Interviewer: What surface of the target does the binder cover?

Designer: Mainly loops, including the stretch at the start of the chain, on an SH2 domain-containing protein from Asteroidea, the sea stars. Every structure and outcome here is a prediction, with no binding measurements behind it.

Interviewer: The target's sequence is: MAKEIPAWYFGKVTKDVAHERLAGTMSGTFLVRDNETSRGSYVISMNDNGMVVDYDIRKTGRTLKIRDRDFADLDALIGYYQKYPLDTITLDTPCSKEGMPSPPISPSWHK

The starting binder, a nanobody, is: QVQLQESGGGLVQPGGSLRLSCAASGSDISKYDIGWYRQDPGKGRELVALIESNGSTAYAGSVKGRFTISRDNAKNTVYLEMSSLKPEDTAVYYCNADGSGYSSPRLEFWGQGTQVTVSS

In silico complex, binder last:
């Protein structure tokens, strides 16, 4: 069964790329990316009043945990924090997937 | 230790079709989740299609209905069939294999990319 990728799900993007895309966005702009080292875990990156903050989502058994709360899946977790604050603000607007090119996948940065 | 090689890109007219291939060596990709990403200097990197090891697929809204991801385990290859191509589909397409379910630490691999150009 084919599904649509949620607008906030960016998949395999690095912390640096996520922070670069969120710089200069409105407070509450966010994205969800895969954890770079742990499959099934994720990171929320959000612009909170001009600062980009990361929140780890850890897989614990069959659930996802953020802070001290458990959720059945990522949709439930994100839906909750679109209604209730993650620290001080809610997850408001998914970050645009269009925009400036990301430099981190360029081979020239290896030099 | 998976090595991925994309192929099948090229120049095509709007409305045309291409099939991209992501051929793997070094490990059996049937156990990996495979994603296609695209990147154009005028745009950020976009995840366009996923196929999980269990066969489930997902697509970005911008390509749903036009792109189809599939796998051929006998050839150790994943395909992206692209139809009704538009100029905005112009990008370098990369495949990614995520096999962290095999081992710890997380294992992911990227191909080198293949250029798709759609010009009117």
């Amino acid at each position: 069964m084919a599904k649509e990728i949620p607008a906030w799900y960016f998949g395999k993007v690095t912390k640096d790329v996520a922070h670069e895309r969120l710089a200069g966005t409105m407070s509450g702009t966010f994205l969800v990316r895969d954890n770079e080292t742990s499959r099934g875990s994720y990171v929320i990156s959000m612009n909170d009043n001009g600062m980009v903050v990361d929140y780890d989502i850890r897989k614990t058994g069959r659930t996802l945990k953020i802070r001290d709360r458990d959720f059945a899946d990522l949709d439930a977790l994100i839906g909750y924090y679109q209604k209730y604050p993650l620290d001080t603000i809610t997850l408001d607007t998914p970050c645009s997937k269009e925009g400036m090119p990301s430099p981190p996948i360029s081979p020239s940065w290896h030099k | 230790q998976v090595q991925l090689q994309e192929s099948g890109g090229g120049l095509v007219q709007p409305g045309g079709s291409l099939r991209l291939s992501c051929a793997a060596s070094g490990s059996d990709i049937s156990k990996y989740d495979i994603g296609w990403y695209r990147q154009d200097p005028g745009k950020g990197r976009e995840l366009v299609a996923l196929i999980e090891s269990n066969g489930s697929t997902a697509y970005a809204g911008s390509v749903k209905g036009r792109f189809t991801i599939s796998r051929d385990n006998a050839k150790n290859t994943v395909y992206l069939e692209m139809s009704s191509l538009k100029p905005e589909d112009t990008a370098v397409y990369y495949c990614n294999a995520d096999g962290s379910g095999y081992s710890s630490p997380r294992l992911e691999f990227w191909g080198q990319g293949t250029q798709v150009t759609v010009s009117s």

With each chain numbered sequentially, how do they meet?

Designer: The binder's CDR2 pairs backbone to backbone with target Lys3 and Ile5. Its framework and CDR3 surround target Lys12, while CDR1 and CDR3 reach target Arg39.

Interviewer: The first trial combines Ser56Asp, Gly101Ala and Arg106Asn in the binder. Is that bad news for binding?

Designer: No, the prediction is neutral. In CDR3, Arg106 forms a salt bridge with target Asp34 and hydrogen bonds along the following loop, whereas Asn106 holds no lasting contact. Ala101 settles against target Arg39, and position 56 in CDR2 stays uninvolved. Gains and losses may cancel, and we keep the starting design.

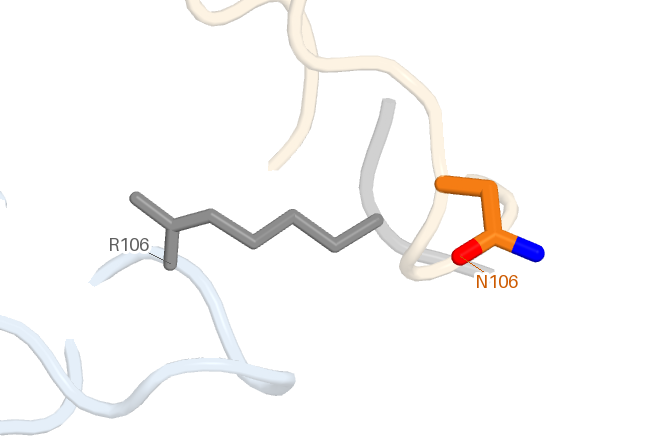
Arg106Asn, with the old side chain gray and the new one orange; target residues, blue in these close-ups, are too distant to appear. Dashes in these pictures mark polar contacts in a single prediction; only those that persist from model to model count as bonds in the text.

Interviewer: What's the effect of Arg106Ile alone?

Designer: Neutral, as predicted. Isoleucine gives up the salt bridge and hydrogen bonds but still rests against target Ser38 and Arg39. It also removes a positive charge near target Lys12, which may offset the loss. We leave it aside.

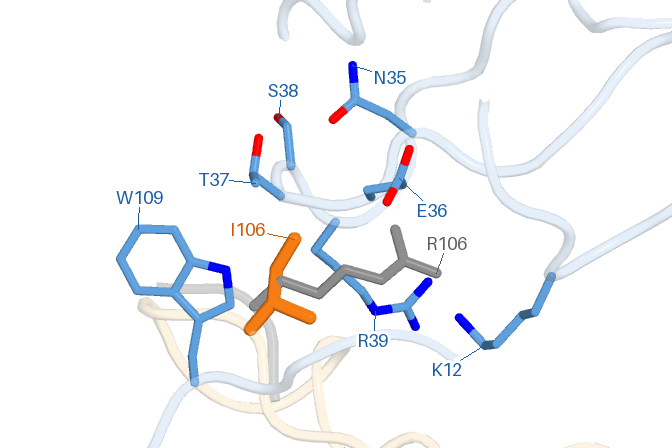
Arg106Ile with target Lys12, Asn35 to Arg39, and Trp109.

Interviewer: Does Asp98Gln weaken the interaction?

Designer: Yes, it is predicted to weaken it severely. Asp98, in CDR3, lies against target Lys12 and forms a salt bridge with it. Neutral glutamine cannot supply that charge pairing, a plausible reason why the variant has no reliable placement on the target. Aspartate stays.

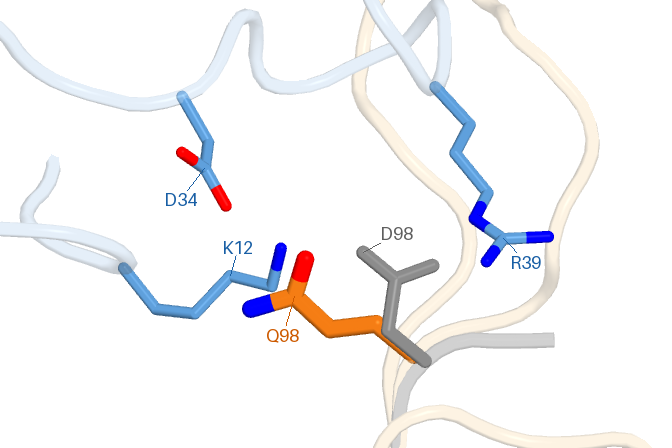
Asp98Gln on the earlier design's pose, with target Lys12, Asp34 and Arg39.

Interviewer: Briefly, how does Gly101Met change binding?

Designer: It should leave binding as is. Glycine at this CDR3 position only grazes target Arg39, and methionine does no more despite its length. With no evident use for the extra hydrophobic surface, we keep glycine.

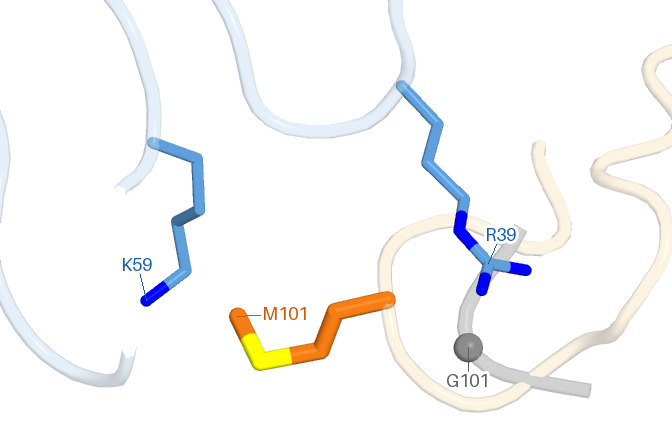
Gly101Met with target Arg39 and Lys59.

Interviewer: Would the binder bind better or worse after Asp98Glu?

Designer: Worse, by the prediction. Glutamate keeps the negative charge, yet no dependable pose emerges. Both glutamate and glutamine are a carbon longer than aspartate, so I infer that reach matters as well as charge between target Lys12 and the like-charged target Asp34. Aspartate stays again.

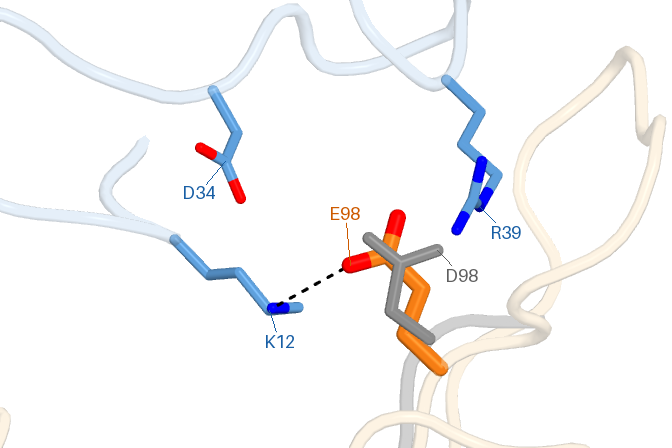
Asp98Glu with target Lys12, Asp34 and Arg39.

Interviewer: How do Ala58Glu, Ser100Trp and Arg106Gln together alter recognition of the target?

Designer: Predicted recognition worsens sharply. Beforehand, Ala58 in CDR2 sits against target Lys3, Ser100 in CDR3 brushes target Arg39, and Arg106 binds along that same target loop. Afterwards, the binder cannot be placed with confidence. Enlarging the small residues could cause crowding, but no single replacement can be blamed, and all are dropped.

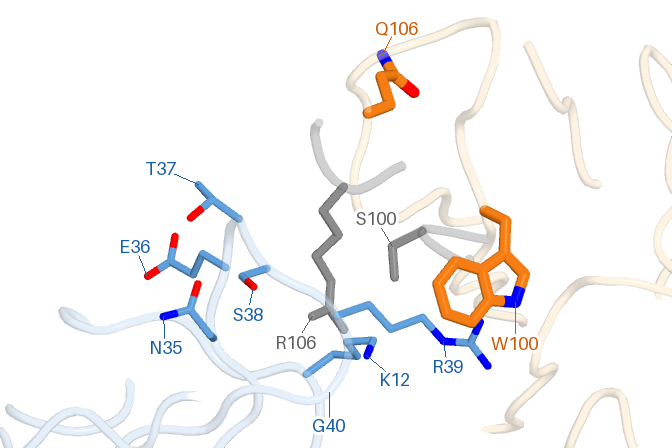
Arg106Gln and Ser100Trp on the earlier design's pose, with target Lys12 and Asn35 to Gly40.

Interviewer: Is Thr57Gly bad news for binding?

Designer: No, good news: predicted binding rises. Thr57 in CDR2 makes a backbone hydrogen bond with target Lys3, while glycine only skims that residue, so the contacts don't explain the gain. Perhaps shedding a branched side chain lets the segment settle more comfortably. This becomes the best design so far.

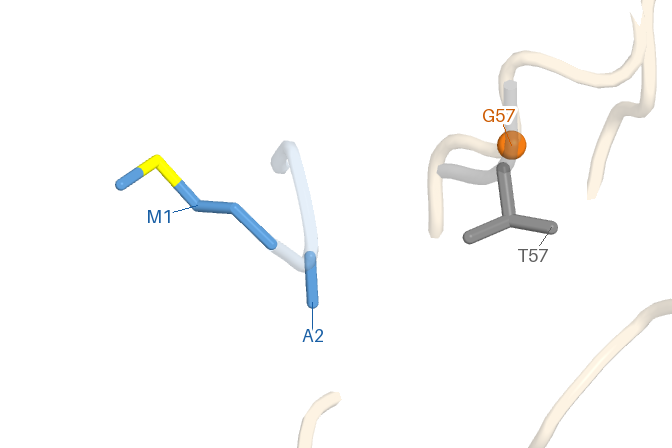
Thr57Gly with target Met1 and Ala2.

Interviewer: On that design, what's the effect of Tyr102Ile?

Designer: Neutral, in the prediction. The CDR3 tyrosine leans on target Arg39, which isoleucine hardly reaches, and binder Arg106 loses its contact with target Glu36. Aromatic rings often pair well with arginine, but this pairing seems dispensable. The replacement isn't kept.

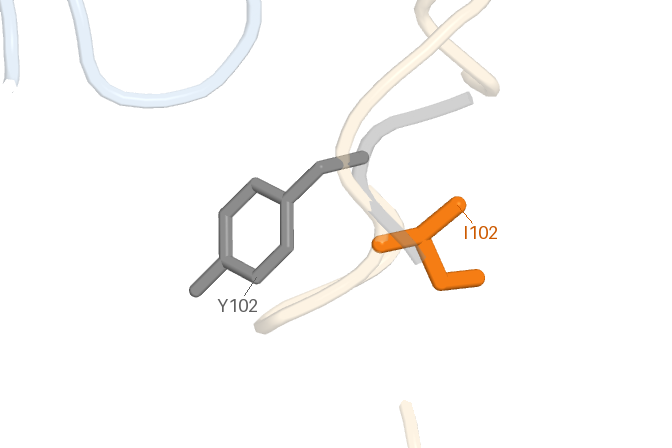
Tyr102Ile, with no target residue near enough to be drawn.

Interviewer: Does Gly99Asp weaken the interaction?

Designer: No, the modelled interaction is essentially unaffected. This CDR3 position hydrogen bonds to target Arg39 through its backbone, which either residue can do, and the new acid forms no salt bridge. Binder Arg106 picks up contacts with target Asp34 and Thr37, without evident benefit. Glycine remains.

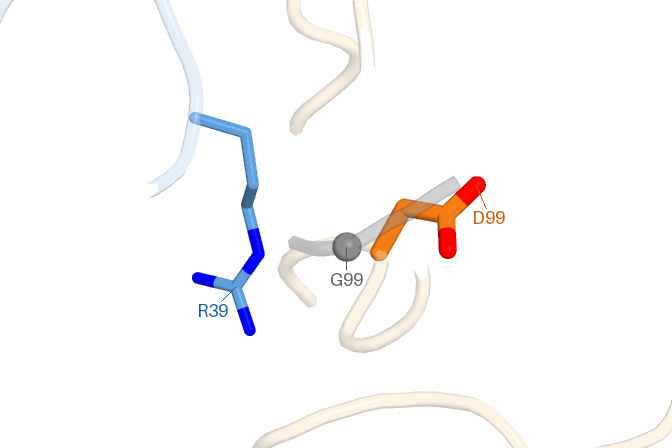
Gly99Asp with target Arg39.

Interviewer: How does Ala58Asp change binding?

Designer: It badly erodes predicted binding. Alanine's methyl group rests on target Lys3, and with aspartate there is no trustworthy pose. An acid beside a lysine sounds attractive, but this spot adjoins the paired backbones, where a larger, charged group may be hard to fit and keep hydrated. We keep alanine.

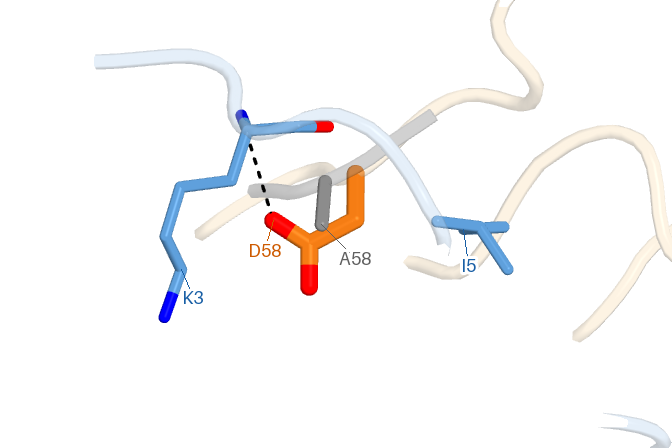
Ala58Asp with target Lys3 and Ile5.

Interviewer: Would it bind better or worse after Ala58Gln?

Designer: Worse, the prediction says. Glutamine keeps the contact with target Lys3 and extends to Ile5, but over in CDR3, Gly99 loses its hydrogen bond to target Arg39. Since even an uncharged replacement costs something, size probably matters here, with negative charge perhaps an added penalty. Alanine stays.

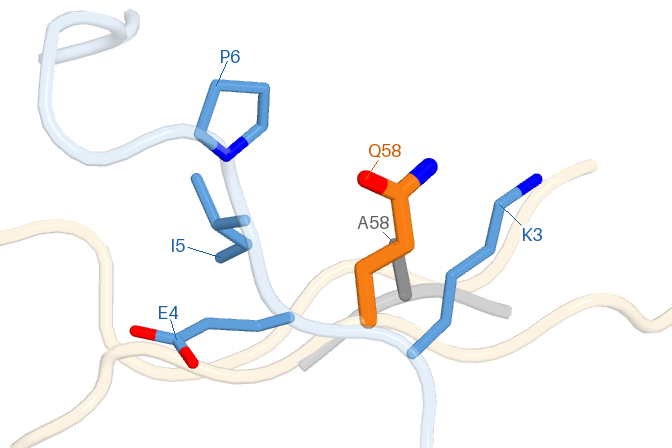
Ala58Gln with target Lys3, Glu4, Ile5 and Pro6.

Interviewer: How does Tyr59Asp alter recognition?

Designer: Modelled recognition worsens. This CDR2 position keeps its backbone hydrogen bonds to target Lys3 and Ile5, but loses the ring's contact with target Ala2. The binder shifts, and its Leu50 leaves target Ile5. Binder Gly57 gains a hydrogen bond to target Lys3, and binder Glu108 a salt bridge with target Lys12, yet these apparently don't repay the lost nonpolar contact. Aspartate is discarded.

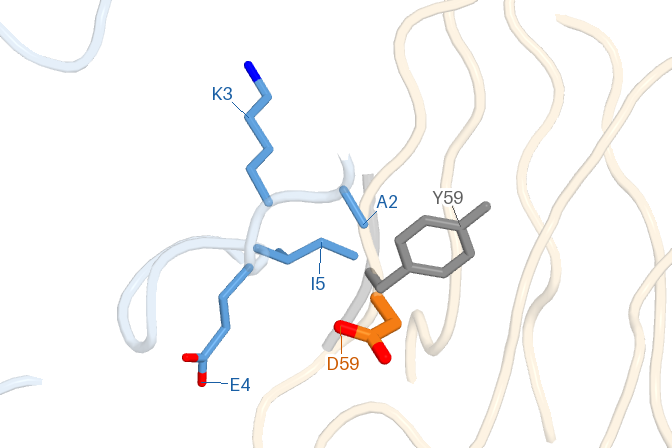
Tyr59Asp with target Ala2, Lys3, Glu4 and Ile5.

Interviewer: Are Asp33Pro, Gly57Leu and Arg106Lys together bad news?

Designer: Yes, predicted binding suffers greatly, and no convincing pose remains. Proline removes the acid in CDR1 that pairs with target Arg39 and constrains the backbone. Leucine adds bulk near target Lys3. Lysine keeps the charge of Arg106, which here touches target Asn35 and Glu36. Their effects can't be separated, and none is kept.

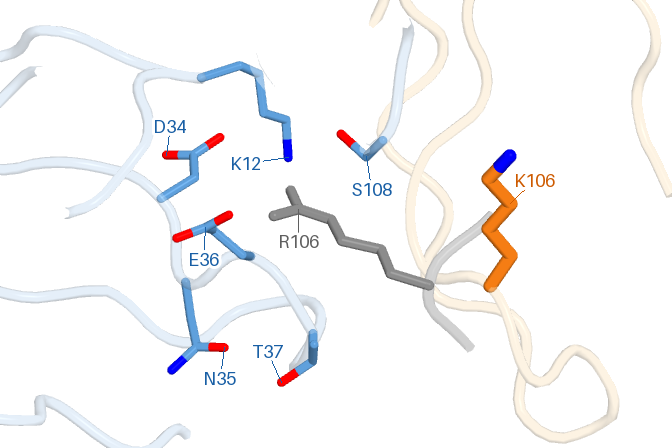
Arg106Lys with target Lys12, Asp34 to Thr37, and Ser108.

Interviewer: And Asp98Gln, now with Gly57 in place?

Designer: Negative, and strongly so in the prediction. Once again, removing the acid that pairs with target Lys12 leaves the binder without a reliable pose. The gain in CDR2 apparently cannot cover that loss, so Asp98 stays.

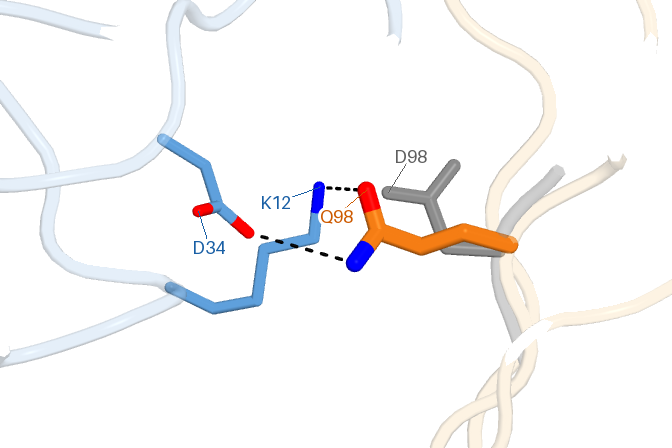
Asp98Gln with target Lys12 and Asp34.

Interviewer: Does combining Asp33Ala, Ala58Leu and Ser100Thr weaken the interaction?

Designer: Yes, it weakens the predicted interaction. Ala33 loses the salt bridge with target Arg39, Leu58 reaches target Ile5 as well as Lys3, and Thr100 lightly touches target Asn35, Ser38 and Arg39. The pose moves, bringing binder Lys31 and Tyr32 onto target Arg39, while binder Leu50, Asp98 and Gly99 lose contacts. That fits a preference for a small residue at 58 without isolating it. The set is dropped.

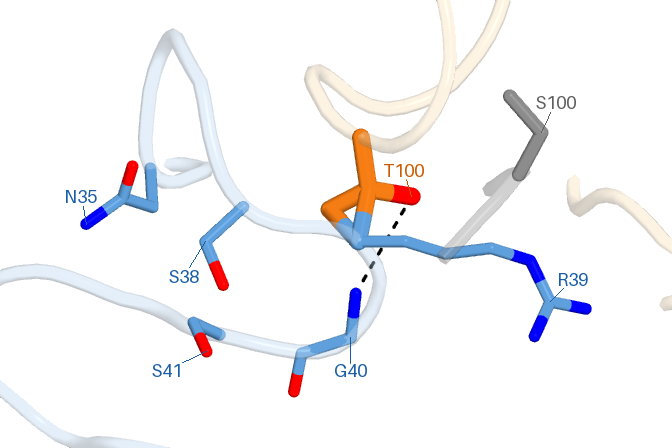
Ser100Thr with target Asn35, Ser38, Arg39, Gly40 and Ser41.

Interviewer: Briefly, how does Glu108Trp change binding?

Designer: It greatly boosts predicted binding. Glutamate, near the end of CDR3, touches only target Lys12. Tryptophan keeps that contact and spreads onto target Val13, Asp34 and Glu36. Its broad ring probably covers the nonpolar parts of this patch better, and replacing an acid may also ease repulsion from the target's own acids. This is now the best design so far.

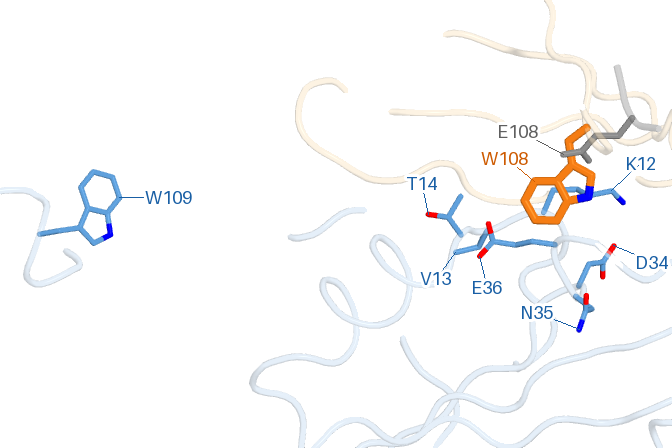
Glu108Trp with target Lys12 to Thr14, Asp34 to Glu36, and Trp109.

Interviewer: Would it bind better or worse after Asn54Asp, Gly99Ala and Gly101Val?

Designer: Neither, it is expected to be similar. None of these positions has a lasting contact in the Trp108 design, and position 54 in CDR2 gains none. Ala99 makes a backbone hydrogen bond to target Arg39 and Val101 grazes it, while binder Asp98 loses a salt bridge it has with that arginine in this design. It looks like an even trade, and we don't adopt it.

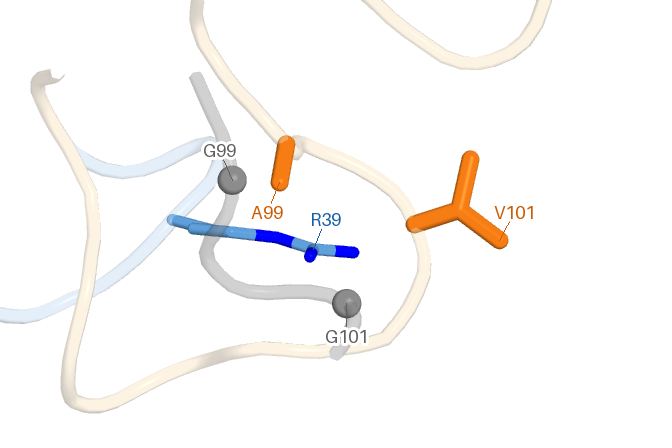
Gly99Ala and Gly101Val with target Arg39.

Interviewer: How do Tyr32Asn, Gly57Ala and Tyr59Leu alter recognition?

Designer: Predicted recognition improves. Ala57 restores the backbone hydrogen bond to target Lys3, and Leu59 preserves both the backbone pairing and the contact with target Ala2. In CDR1, Asn32 gives up tyrosine's contact with target Arg39. Binder Lys64 leaves target Ala2, and Asp98 sits less snugly on target Lys12. A better seated CDR2 might explain the gain, but credit belongs to the set, which is carried forward as the best design so far.

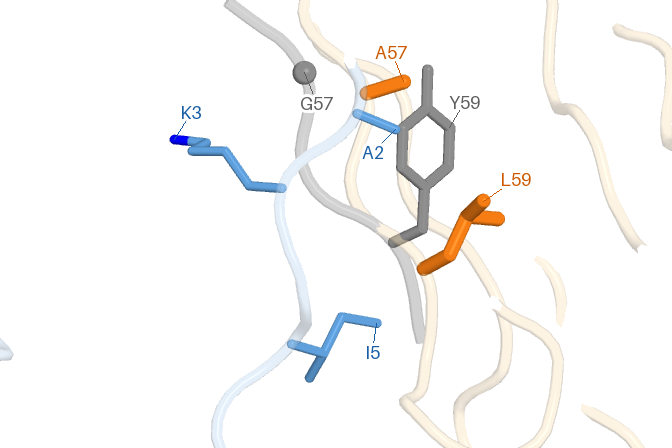
Tyr59Leu and Gly57Ala with target Ala2, Lys3 and Ile5.

Interviewer: Is Leu59Lys bad news for binding?

Designer: Yes, predicted binding suffers. The backbone hydrogen bonds to target Lys3 and Ile5 survive, but the contact with target Ala2 goes, as does that of binder Lys64 with target Glu4. Lysine and aspartate both lose Ala2 despite their opposite charges, suggesting that this position needs a hydrophobic side chain. Leucine stays.

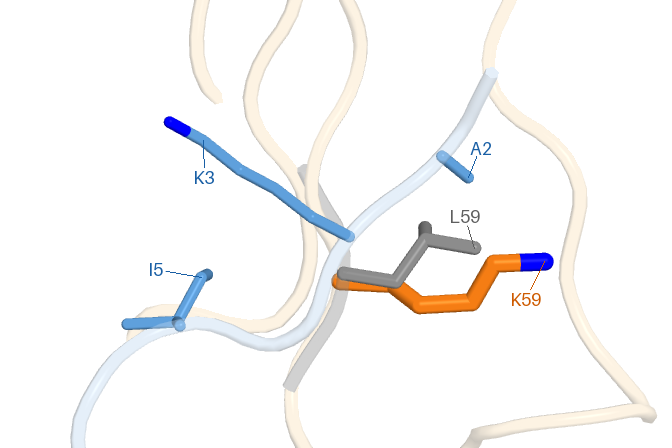
Leu59Lys with target Ala2, Lys3 and Ile5.

Interviewer: Which design comes out best overall?

Designer: The one carrying Tyr32Asn, Thr57Ala, Tyr59Leu and Glu108Trp relative to the start. It is predicted to bind far better, with a confidently modelled interface.

Its sequence is: QVQLQESGGGLVQPGGSLRLSCAASGSDISKNDIGWYRQDPGKGRELVALIESNGSAALAGSVKGRFTISRDNAKNTVYLEMSSLKPEDTAVYYCNADGSGYSSPRLWFWGQGTQVTVSS

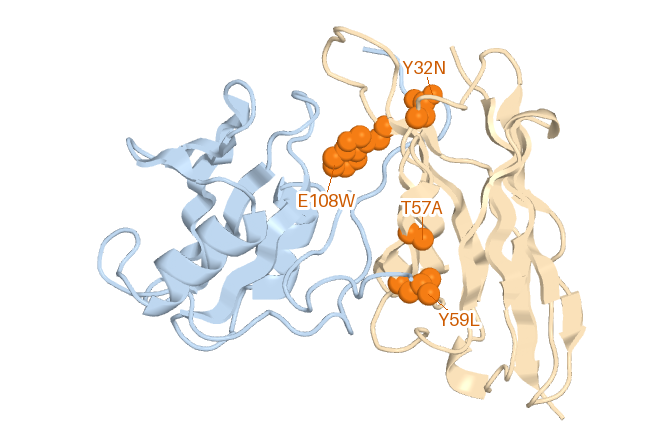
The final complex, with the target pale blue, the binder pale orange and the side chains that differ from the start as orange spheres.

Interviewer: So what does this target want from a binder?

Designer: The predictions favor a close fit around target Lys12. Binder Asp98 supplies a short acid for the salt bridge, with Tyr37, Asn96 and Trp110 gathered around the same lysine. A large aromatic side chain at 108 extends the contact over target Val13, Asp34 and Glu36.

They also favor backbone pairing between CDR2 and target Lys3 and Ile5, with small residues at binder positions 57 and 58 and a hydrophobic one at 59 against target Ala2. Binder Leu47 and Leu50 cover target Ile5 and Tyr9 alongside.

Binder positions 99, 101, 102 and 106 tolerate some change, but the replacements tried bring no predicted gain. What the predictions argue against is lengthening or neutralising Asp98, enlarging Ala58, especially to an acid, and putting either charge at position 59.